Substitutions in a nanobody against a lytic transglycosylase

The target was a lytic transglycosylase from Erythrobacteraceae, possibly a single domain of it.

Target sequence: MPITLSTALAALLLAPSAVPPEDAPAPITDLAQLPITEATAPRCAIAFAIVSQWQQEGDPRGQGWPDMQTGGAREFFVQAMAALMDAQRLDRSALLGVVARESERLQADGDDRIGAMMPACLSIKQAAGL

Starting nanobody, numbered sequentially rather than by an antibody scheme: QVQLVESGGGLVQAGGSLRLSCTASGRTSGITNMAWFRQAPGKEREFLATVAWSSGATYYMDSVKGRFTISRDKGKNTVYLQMDSLKPEDTAVYYCTAIEGIFFGRLYWGQGTQVTVSS

Predicted starting complex, target first:
């Protein structure tokens, strides 16, 4: 299955529910609430999903990037989302909201933001062995 | 502001090699990656390779993997692209980029350097 926002969301719905610990801070609702070091992998994963969607739709903005259906981008997305859920104690509904909000934000500024992110994100994926 | 100056382009016969250099100056402490792109006449600009500035981790597009090597010298604020086994299809203007931050930073472009590969 190609990684897209639709298929990535379906995979997240298969993840087990998590119950936050009683004495923890309220779960985040937005990646902007996190330090950049904690937000980097989830944002890269979302950027890959957006590029994958462009490639599937034949959108020119997907041209010139690696094929997101190969090379481990789906595995990177799953690992990044699972780590985010675990670290931030998000249930599936909360995670879907965070992903949707960030996806909207990354696409609000047009092509420049995704294109500017991709070289760094690709090097991060490669360094993770994916 | 980050300024990028590419050098090393030129005319080369098919099968030959060239080494491109790109030196960053200005406020370079925020650079997280440097990268190379190219644009052939009438085509969209395409990403080729990147190197993470701190770790040295690299990524290559399949079209150049095995023929091109990206590297950096942090002490000189310089990124290199060693291009081997050049083909006429590699003819393009090659652009260096520096990436500040990852999401809300900036992408800086050099002026480009012409590479022409004759058959």
């Amino acid at each position: 299955m190609p990684i897209t926002l639709s298929t990535a969301l379906a995979a997240l719905l298969l993840a087990p529910s998590a119950v936050p610990p009683e004495d923890a801070p309220a779960p985040i609702t937005d990646l902007a609430q996190l330090p950049i070091t904690e937000a980097t992998a989830p944002r890269c994963a979302i950027a890959f999903a957006i590029v994958s969607q462009w490639q599937q739709e034949g959108d020119p903005r997907g041209q010139g990037w690696p094929d997101m259906q190969t090379g481990g981008a789906r595995e990177f997305f799953v690992q990044a989302m699972a780590a985010l859920m675990d670290a931030q104690r998000l249930d599936r509904s909360a995670l879907l909201g965070v992903v949707a909000r960030e996806s909207e934000r990354l696409q609000a500024d047009g092509d420049d933001r995704i294109g500017a992110m991709m070289p760094a994100c690709l090097s991060i994926k490669q360094a993770a062995g994916l | 502001q980050v300024q990028l100056v590419e050098s090393g382009g030129g005319l080369v016969q098919a099968g030959g090699s060239l080494r491109l250099s790109c030196t960053a100056s200005g406020r370079t402490s925020g650079i997280t990656n440097m990268a190379w792109f190219r644009q052939a006449p009438g085509k969209e600009r395409e990403f080729l390779a990147t190197v993470a500035w701190s770790s040295g981790a690299t990524y290559y597009m399949d079209s150049v993997k095995g023929r091109f090597t990206i590297s950096r010298d942090k002490g000189k604020n310089t990124v290199y692209l060693q291009m081997d086994s050049l083909k006429p299809e590699d003819t393009a203007v090659y652009y260096c980029t520096a990436i500040e931050g990852i999401f809300f930073g900036r992408l800086y472009w050099g002026q480009g350097t012409q590479v022409t590969v004759s058959s």

All structures and effects on binding described here were computed by a prediction model, and none was measured in a laboratory.

Round 1 put aspartate in place of Asn33 in CDR1 of the starting nanobody, which served as the reference until outperformed. The asparagine lay against the target's Ala120 and hydrogen-bonded to its Ser123. Predicted binding was sharply reduced, and the variant could not be placed reliably. Aspartate has nearly the same shape, so the added charge or the missing hydrogen-bond donor was the likely problem.

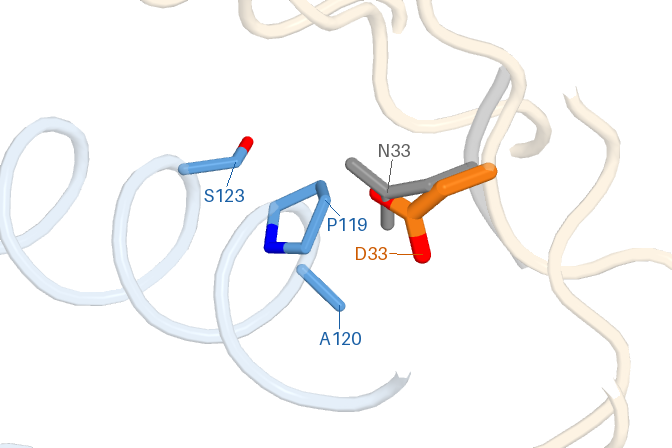
Aspartate (orange) in place of Asn33 (gray), with target residues Pro119, Ala120 and Ser123 in blue. Each close-up shows one of several predicted models, with close polar atoms joined by dashes; a bond that most other predictions lack is treated as absent in the text.

Round 2 tried valine in place of Thr58, a CDR2 residue that only grazed the target's Gln126. Predicted binding was essentially unchanged, and the reference stayed. Valine made the same marginal contact, suggesting that the threonine hydroxyl contributed little.

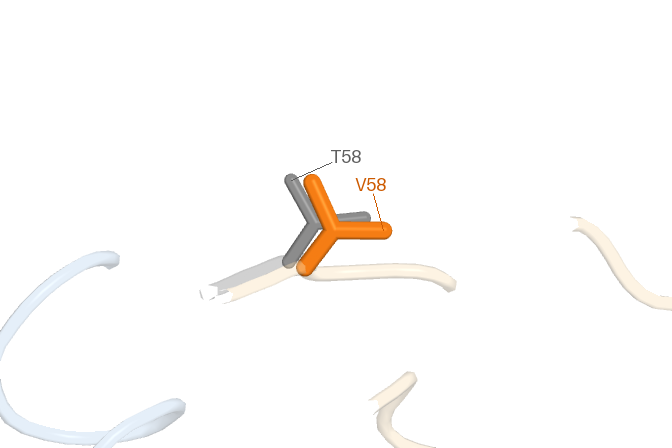
Valine in place of Thr58, with no target residue near enough to be drawn.

In round 3, arginine went in place of Leu107, which rested on the target's Ala116 from CDR3. The variant came out far behind in the prediction and had no dependable pose. A long, charged side chain probably suited this small nonpolar contact poorly.

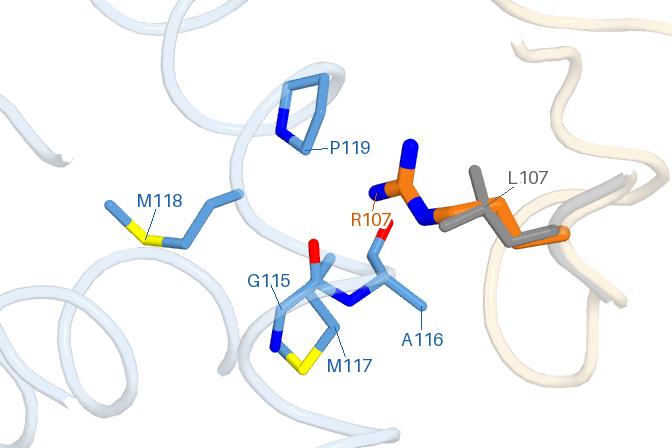
Arginine in place of Leu107, overlaid on the reference pose beside target residues Gly115 to Pro119.

Round 4 set phenylalanine in place of Leu107, at the same contact with the target's Ala116. This too was predicted to be very damaging, leaving the binding mode uncertain. Since phenylalanine is also hydrophobic, leucine's size and shape seemed to matter as well.

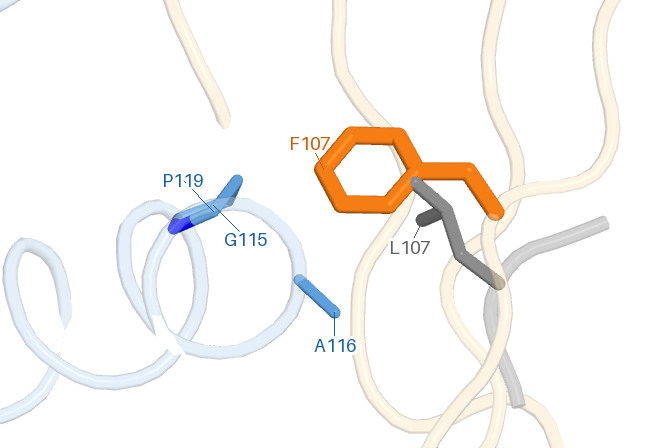
Phenylalanine in place of Leu107, near the target's Gly115, Ala116 and Pro119.

Round 5 introduced aspartate in place of Tyr59 in CDR2, whose ring lay against the target's Pro66 and Leu122. The variant underperformed badly in silico, and no trustworthy complex emerged. A short carboxylate presumably could not cover those nonpolar residues as the ring had.

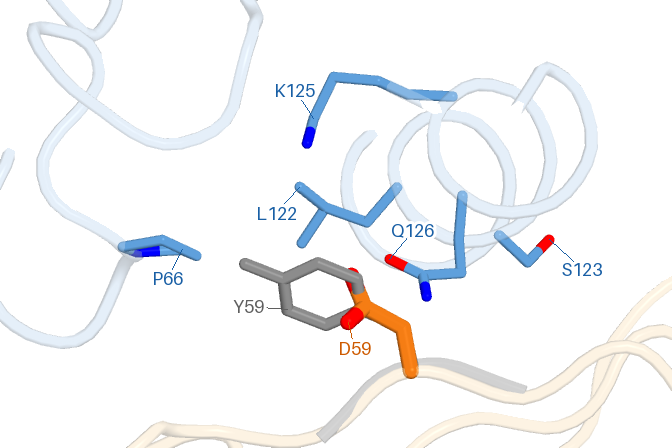
Aspartate in place of Tyr59, overlaid on the reference pose near the target's Pro66, Leu122 and Lys125.

Round 6 put leucine in place of Ile99, a CDR3 residue in contact with the target's Pro119. Predicted binding was greatly improved, and this design became the reference. Leu99 only brushed the target's Ala116, Met117 and Ala120, so its contacts did not explain the gain. Moving the side-chain branch away from the backbone may have let CDR3 settle more favorably.

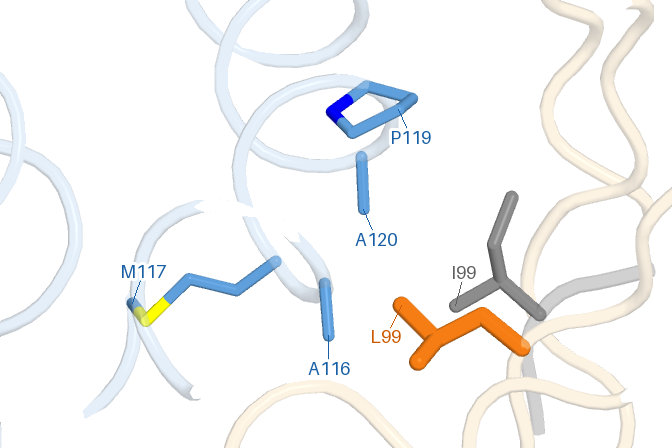
Leucine in place of Ile99, with the target's Ala116, Met117, Pro119 and Ala120.

Round 7 tested leucine in place of Tyr59, which in the new reference met the target's Gln126 as well as Pro66 and Leu122. It fell far behind in the prediction, with no reliable placement. Nonpolar character alone was apparently not enough here.

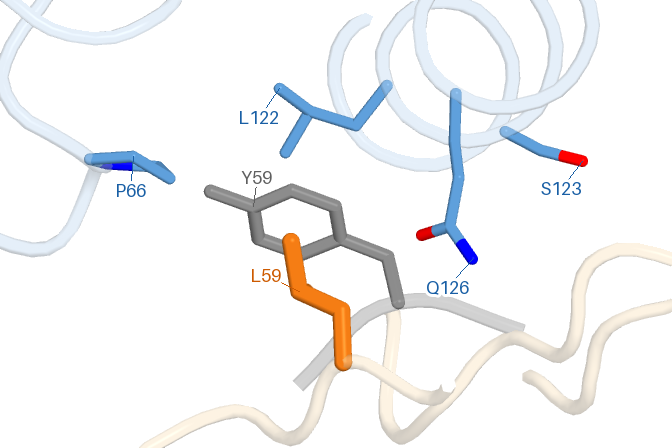
Leucine in place of Tyr59, with the target's Pro66, Leu122, Ser123 and Gln126.

In round 8, leucine went in place of Asn33, which still touched the target's Ala120 and hydrogen-bonded to Ser123. The substitution was predicted to be highly damaging, and its contacts could not be read with confidence. Taken with the aspartate result, this suggested a need for a side chain that was polar but uncharged.

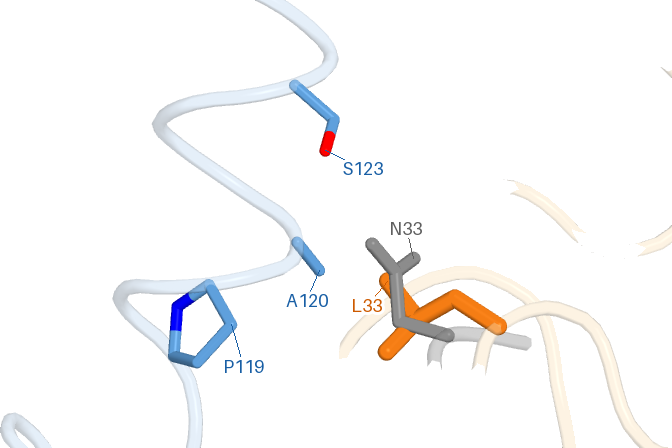
Leucine in place of Asn33, beside the target's Pro119, Ala120 and Ser123.

Round 9 brought histidine in place of Tyr59, over the target's Pro66, Leu122 and Gln126. Predicted binding dropped steeply, and the pose was unresolved. Histidine kept an aromatic ring, but perhaps one too small and polar for this patch.

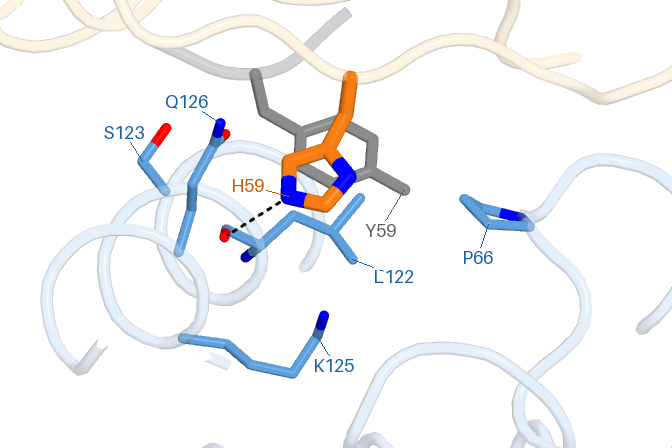
Histidine in place of Tyr59, near the target's Pro66, Leu122, Lys125 and Gln126.

Round 10 used asparagine in place of Tyr59, facing the same target residues. This variant also underperformed heavily in silico and gave no credible pose. Because asparagine is neutral, charge was probably not the whole explanation for aspartate. Every replacement so far had removed a broad, hydrophobic ring.

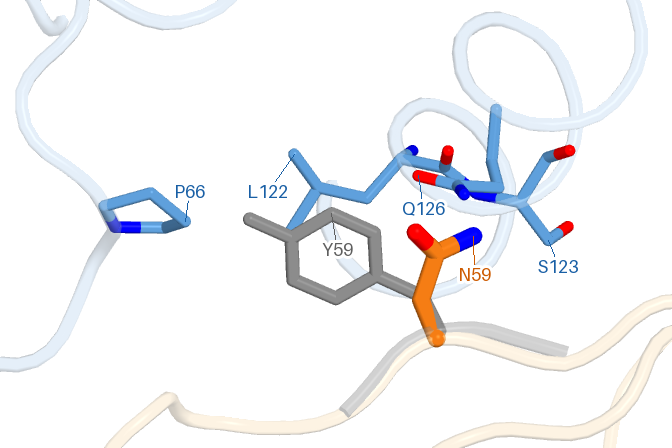
Asparagine in place of Tyr59, overlaid on the reference pose with the target's Pro66, Leu122, Ser123 and Gln126.

Round 11 placed leucine in place of Ala57, a CDR2 residue just within reach of the target's Ser123 and Ala127. It was predicted to be tolerated, with no clear benefit, and was not kept. Leu57 sat against Ala127, and the binder's Thr58 backbone gained a hydrogen bond to the target's Gln126, while the binder's Asn33 lost its bond to Ser123. These changes may have cancelled out.

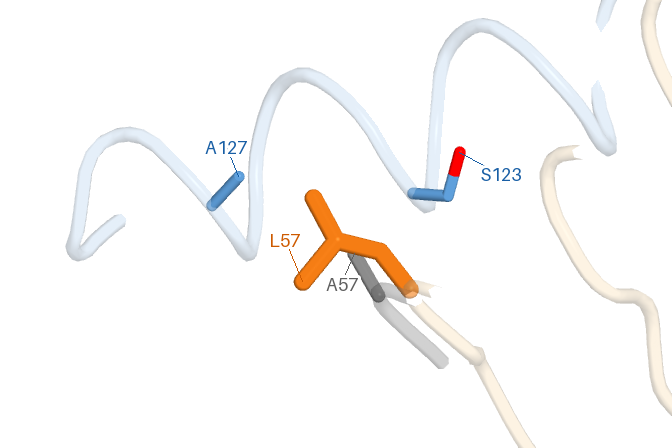
Leucine in place of Ala57, next to the target's Ser123 and Ala127.

Round 12 tried phenylalanine in place of Tyr59, again at the target's Pro66, Leu122 and Gln126. The variant came out ahead in the prediction, and Phe59 joined Leu99 in the reference. The ring stayed on Pro66 and Leu122 but no longer pressed against Gln126. Across all the substitutions here, the simplest reading was that the benzene ring mattered, while the hydroxyl was dispensable or even a burden.

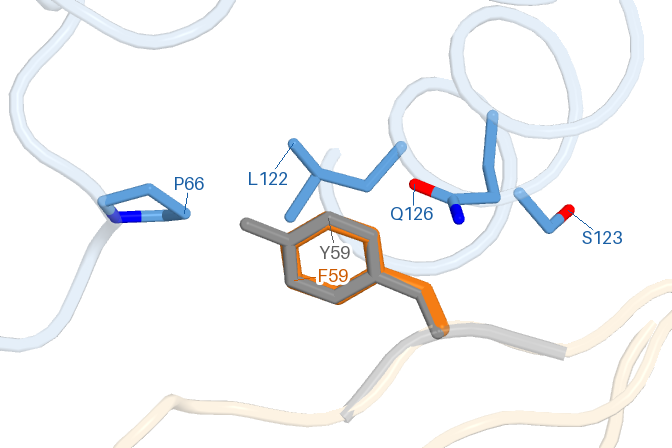
Phenylalanine in place of Tyr59, with the target's Pro66, Leu122, Ser123 and Gln126.

Round 13 put leucine in place of Phe103 in CDR3. The phenylalanine contacted the target's Thr40, Arg43 and Met117, and its backbone hydrogen-bonded to Arg113. The variant outperformed the reference in silico and replaced it. Leu103 kept the backbone bond and the contacts with Thr40 and Met117, but traded Arg43 for the target's Cys44 and Cys121.

Elsewhere in the binder, Ala35 now met the target's Pro119, Phe104 reached the target's Leu106, and Ile102 left the target's Ala120 and picked up Ile36. The smaller, branched side chain probably fitted better between the target's helices, letting the surrounding surfaces close up.

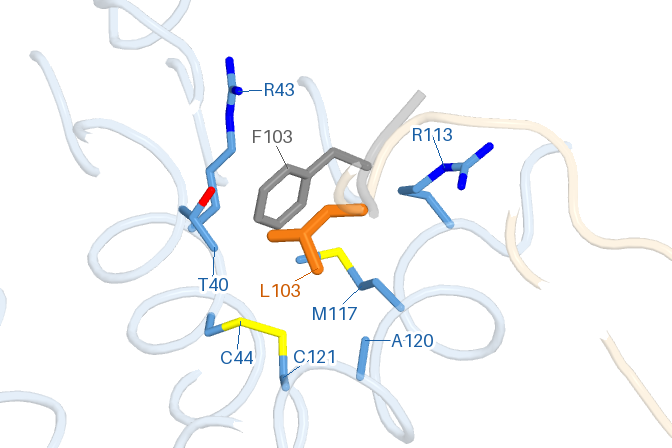
Leucine in place of Phe103, among the target's Thr40, Arg43, Cys44, Arg113, Met117 and Cys121.

In round 14, tyrosine went in place of Leu103, which touched the target's Thr40, Cys44, Met117 and Cys121 and held the backbone bond to Arg113. Predicted binding was strongly reduced, so leucine stayed. Tyr103 hydrogen-bonded to the backbone of Thr40 and lay against Thr40, Arg43 and Met117, but lost the cysteine contacts and the Arg113 bond.

The binder's Ile102 also moved from the target's Ile36 back to Ala120, and the binder's Phe104 lost the target's Arg105 and Leu106. An aromatic ring seemed to fit less well than leucine, and an added hydroxyl worse still, despite the new hydrogen bond.

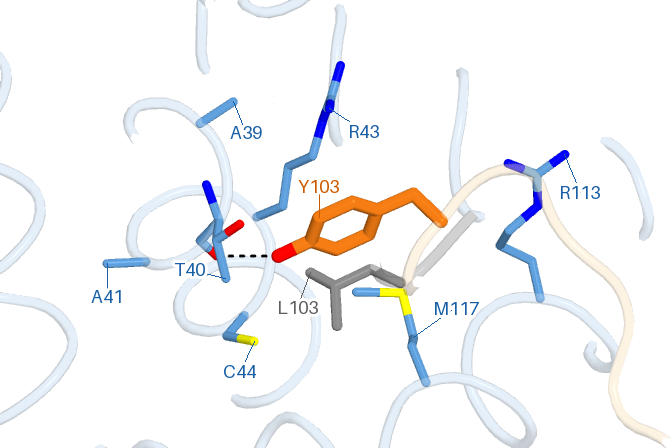
Tyrosine in place of Leu103, among the target's Thr40, Arg43, Cys44, Arg113 and Met117.

Round 15 tested methionine in place of Ala57, which skimmed the target's Ser123 and Ala127. The variant came out about level in the prediction, and alanine was retained. Met57 lay along the target's Ser123, Gln126 and Ala127. As with leucine, extra contact here seemed to be worth little.

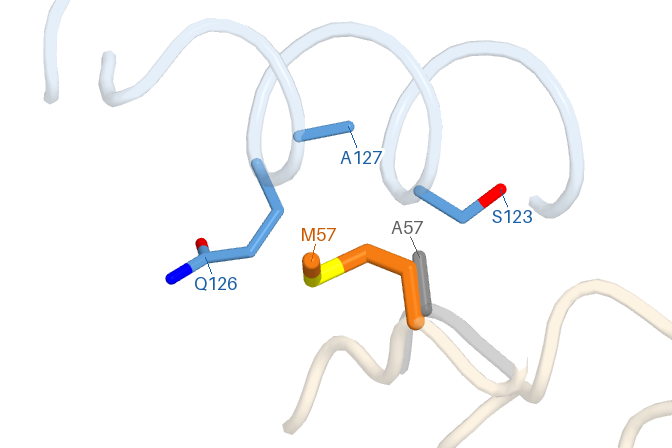
Methionine in place of Ala57, beside the target's Ser123, Gln126 and Ala127.

Round 16 introduced methionine in place of Ile102, a CDR3 residue resting on the target's Ile36 and Thr40. Predicted binding was about the same, and the reference stood. Methionine touched the same residues, suggesting that either nonpolar side chain could serve.

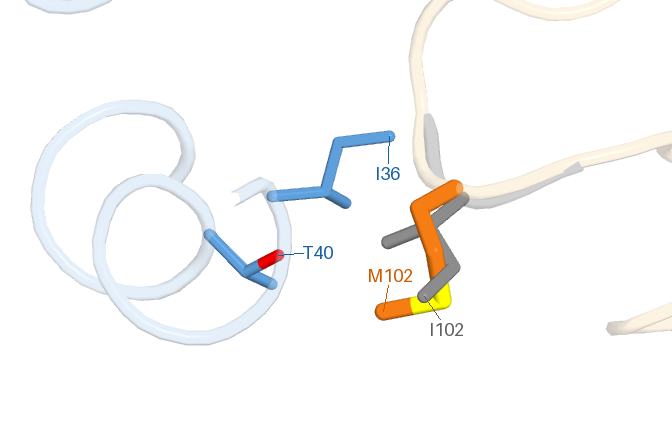
Methionine in place of Ile102, with the target's Ile36 and Thr40.

The best design carried leucine in place of Ile99, phenylalanine in place of Tyr59 and leucine in place of Phe103. It came out far ahead of the starting nanobody in the prediction, with a confidently modelled interface.

Final sequence: QVQLVESGGGLVQAGGSLRLSCTASGRTSGITNMAWFRQAPGKEREFLATVAWSSGATFYMDSVKGRFTISRDKGKNTVYLQMDSLKPEDTAVYYCTALEGILFGRLYWGQGTQVTVSS

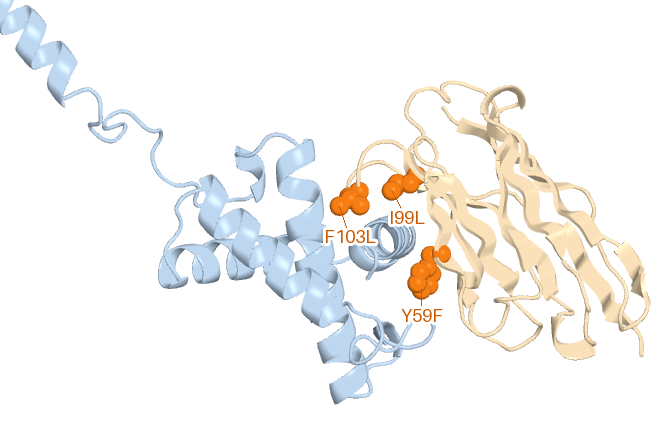
The final complex, with the target pale blue, the nanobody pale orange and the side chains that differ from the start as orange spheres.

Overall, the predictions favored a largely nonpolar binder surface with closely matched shapes. In CDR3 that meant leucine at 99, leucine at 103 against the target's Thr40, Cys44, Met117 and Cys121, and leucine at 107 on the target's Ala116. Phe104 added packing, and the backbone at binder positions 103 and 105 hydrogen-bonded to the target's Arg113. In the other loops, they favored phenylalanine at 59 over the target's Pro66 and Leu122, and the neutral amide of Asn33 at the target's Ser123. The binder's Ala35, Phe37, Phe47, Thr50 and Met61 covered the target around Trp65 and Pro119, though none was varied.

Binder positions 57, 58 and 102 accepted the nonpolar substitutions tried without predicted gain. The choices to avoid, according to the predictions, were aspartate or leucine at 33, smaller side chains lacking the benzene ring at 59, tyrosine at 103, and arginine or phenylalanine at 107.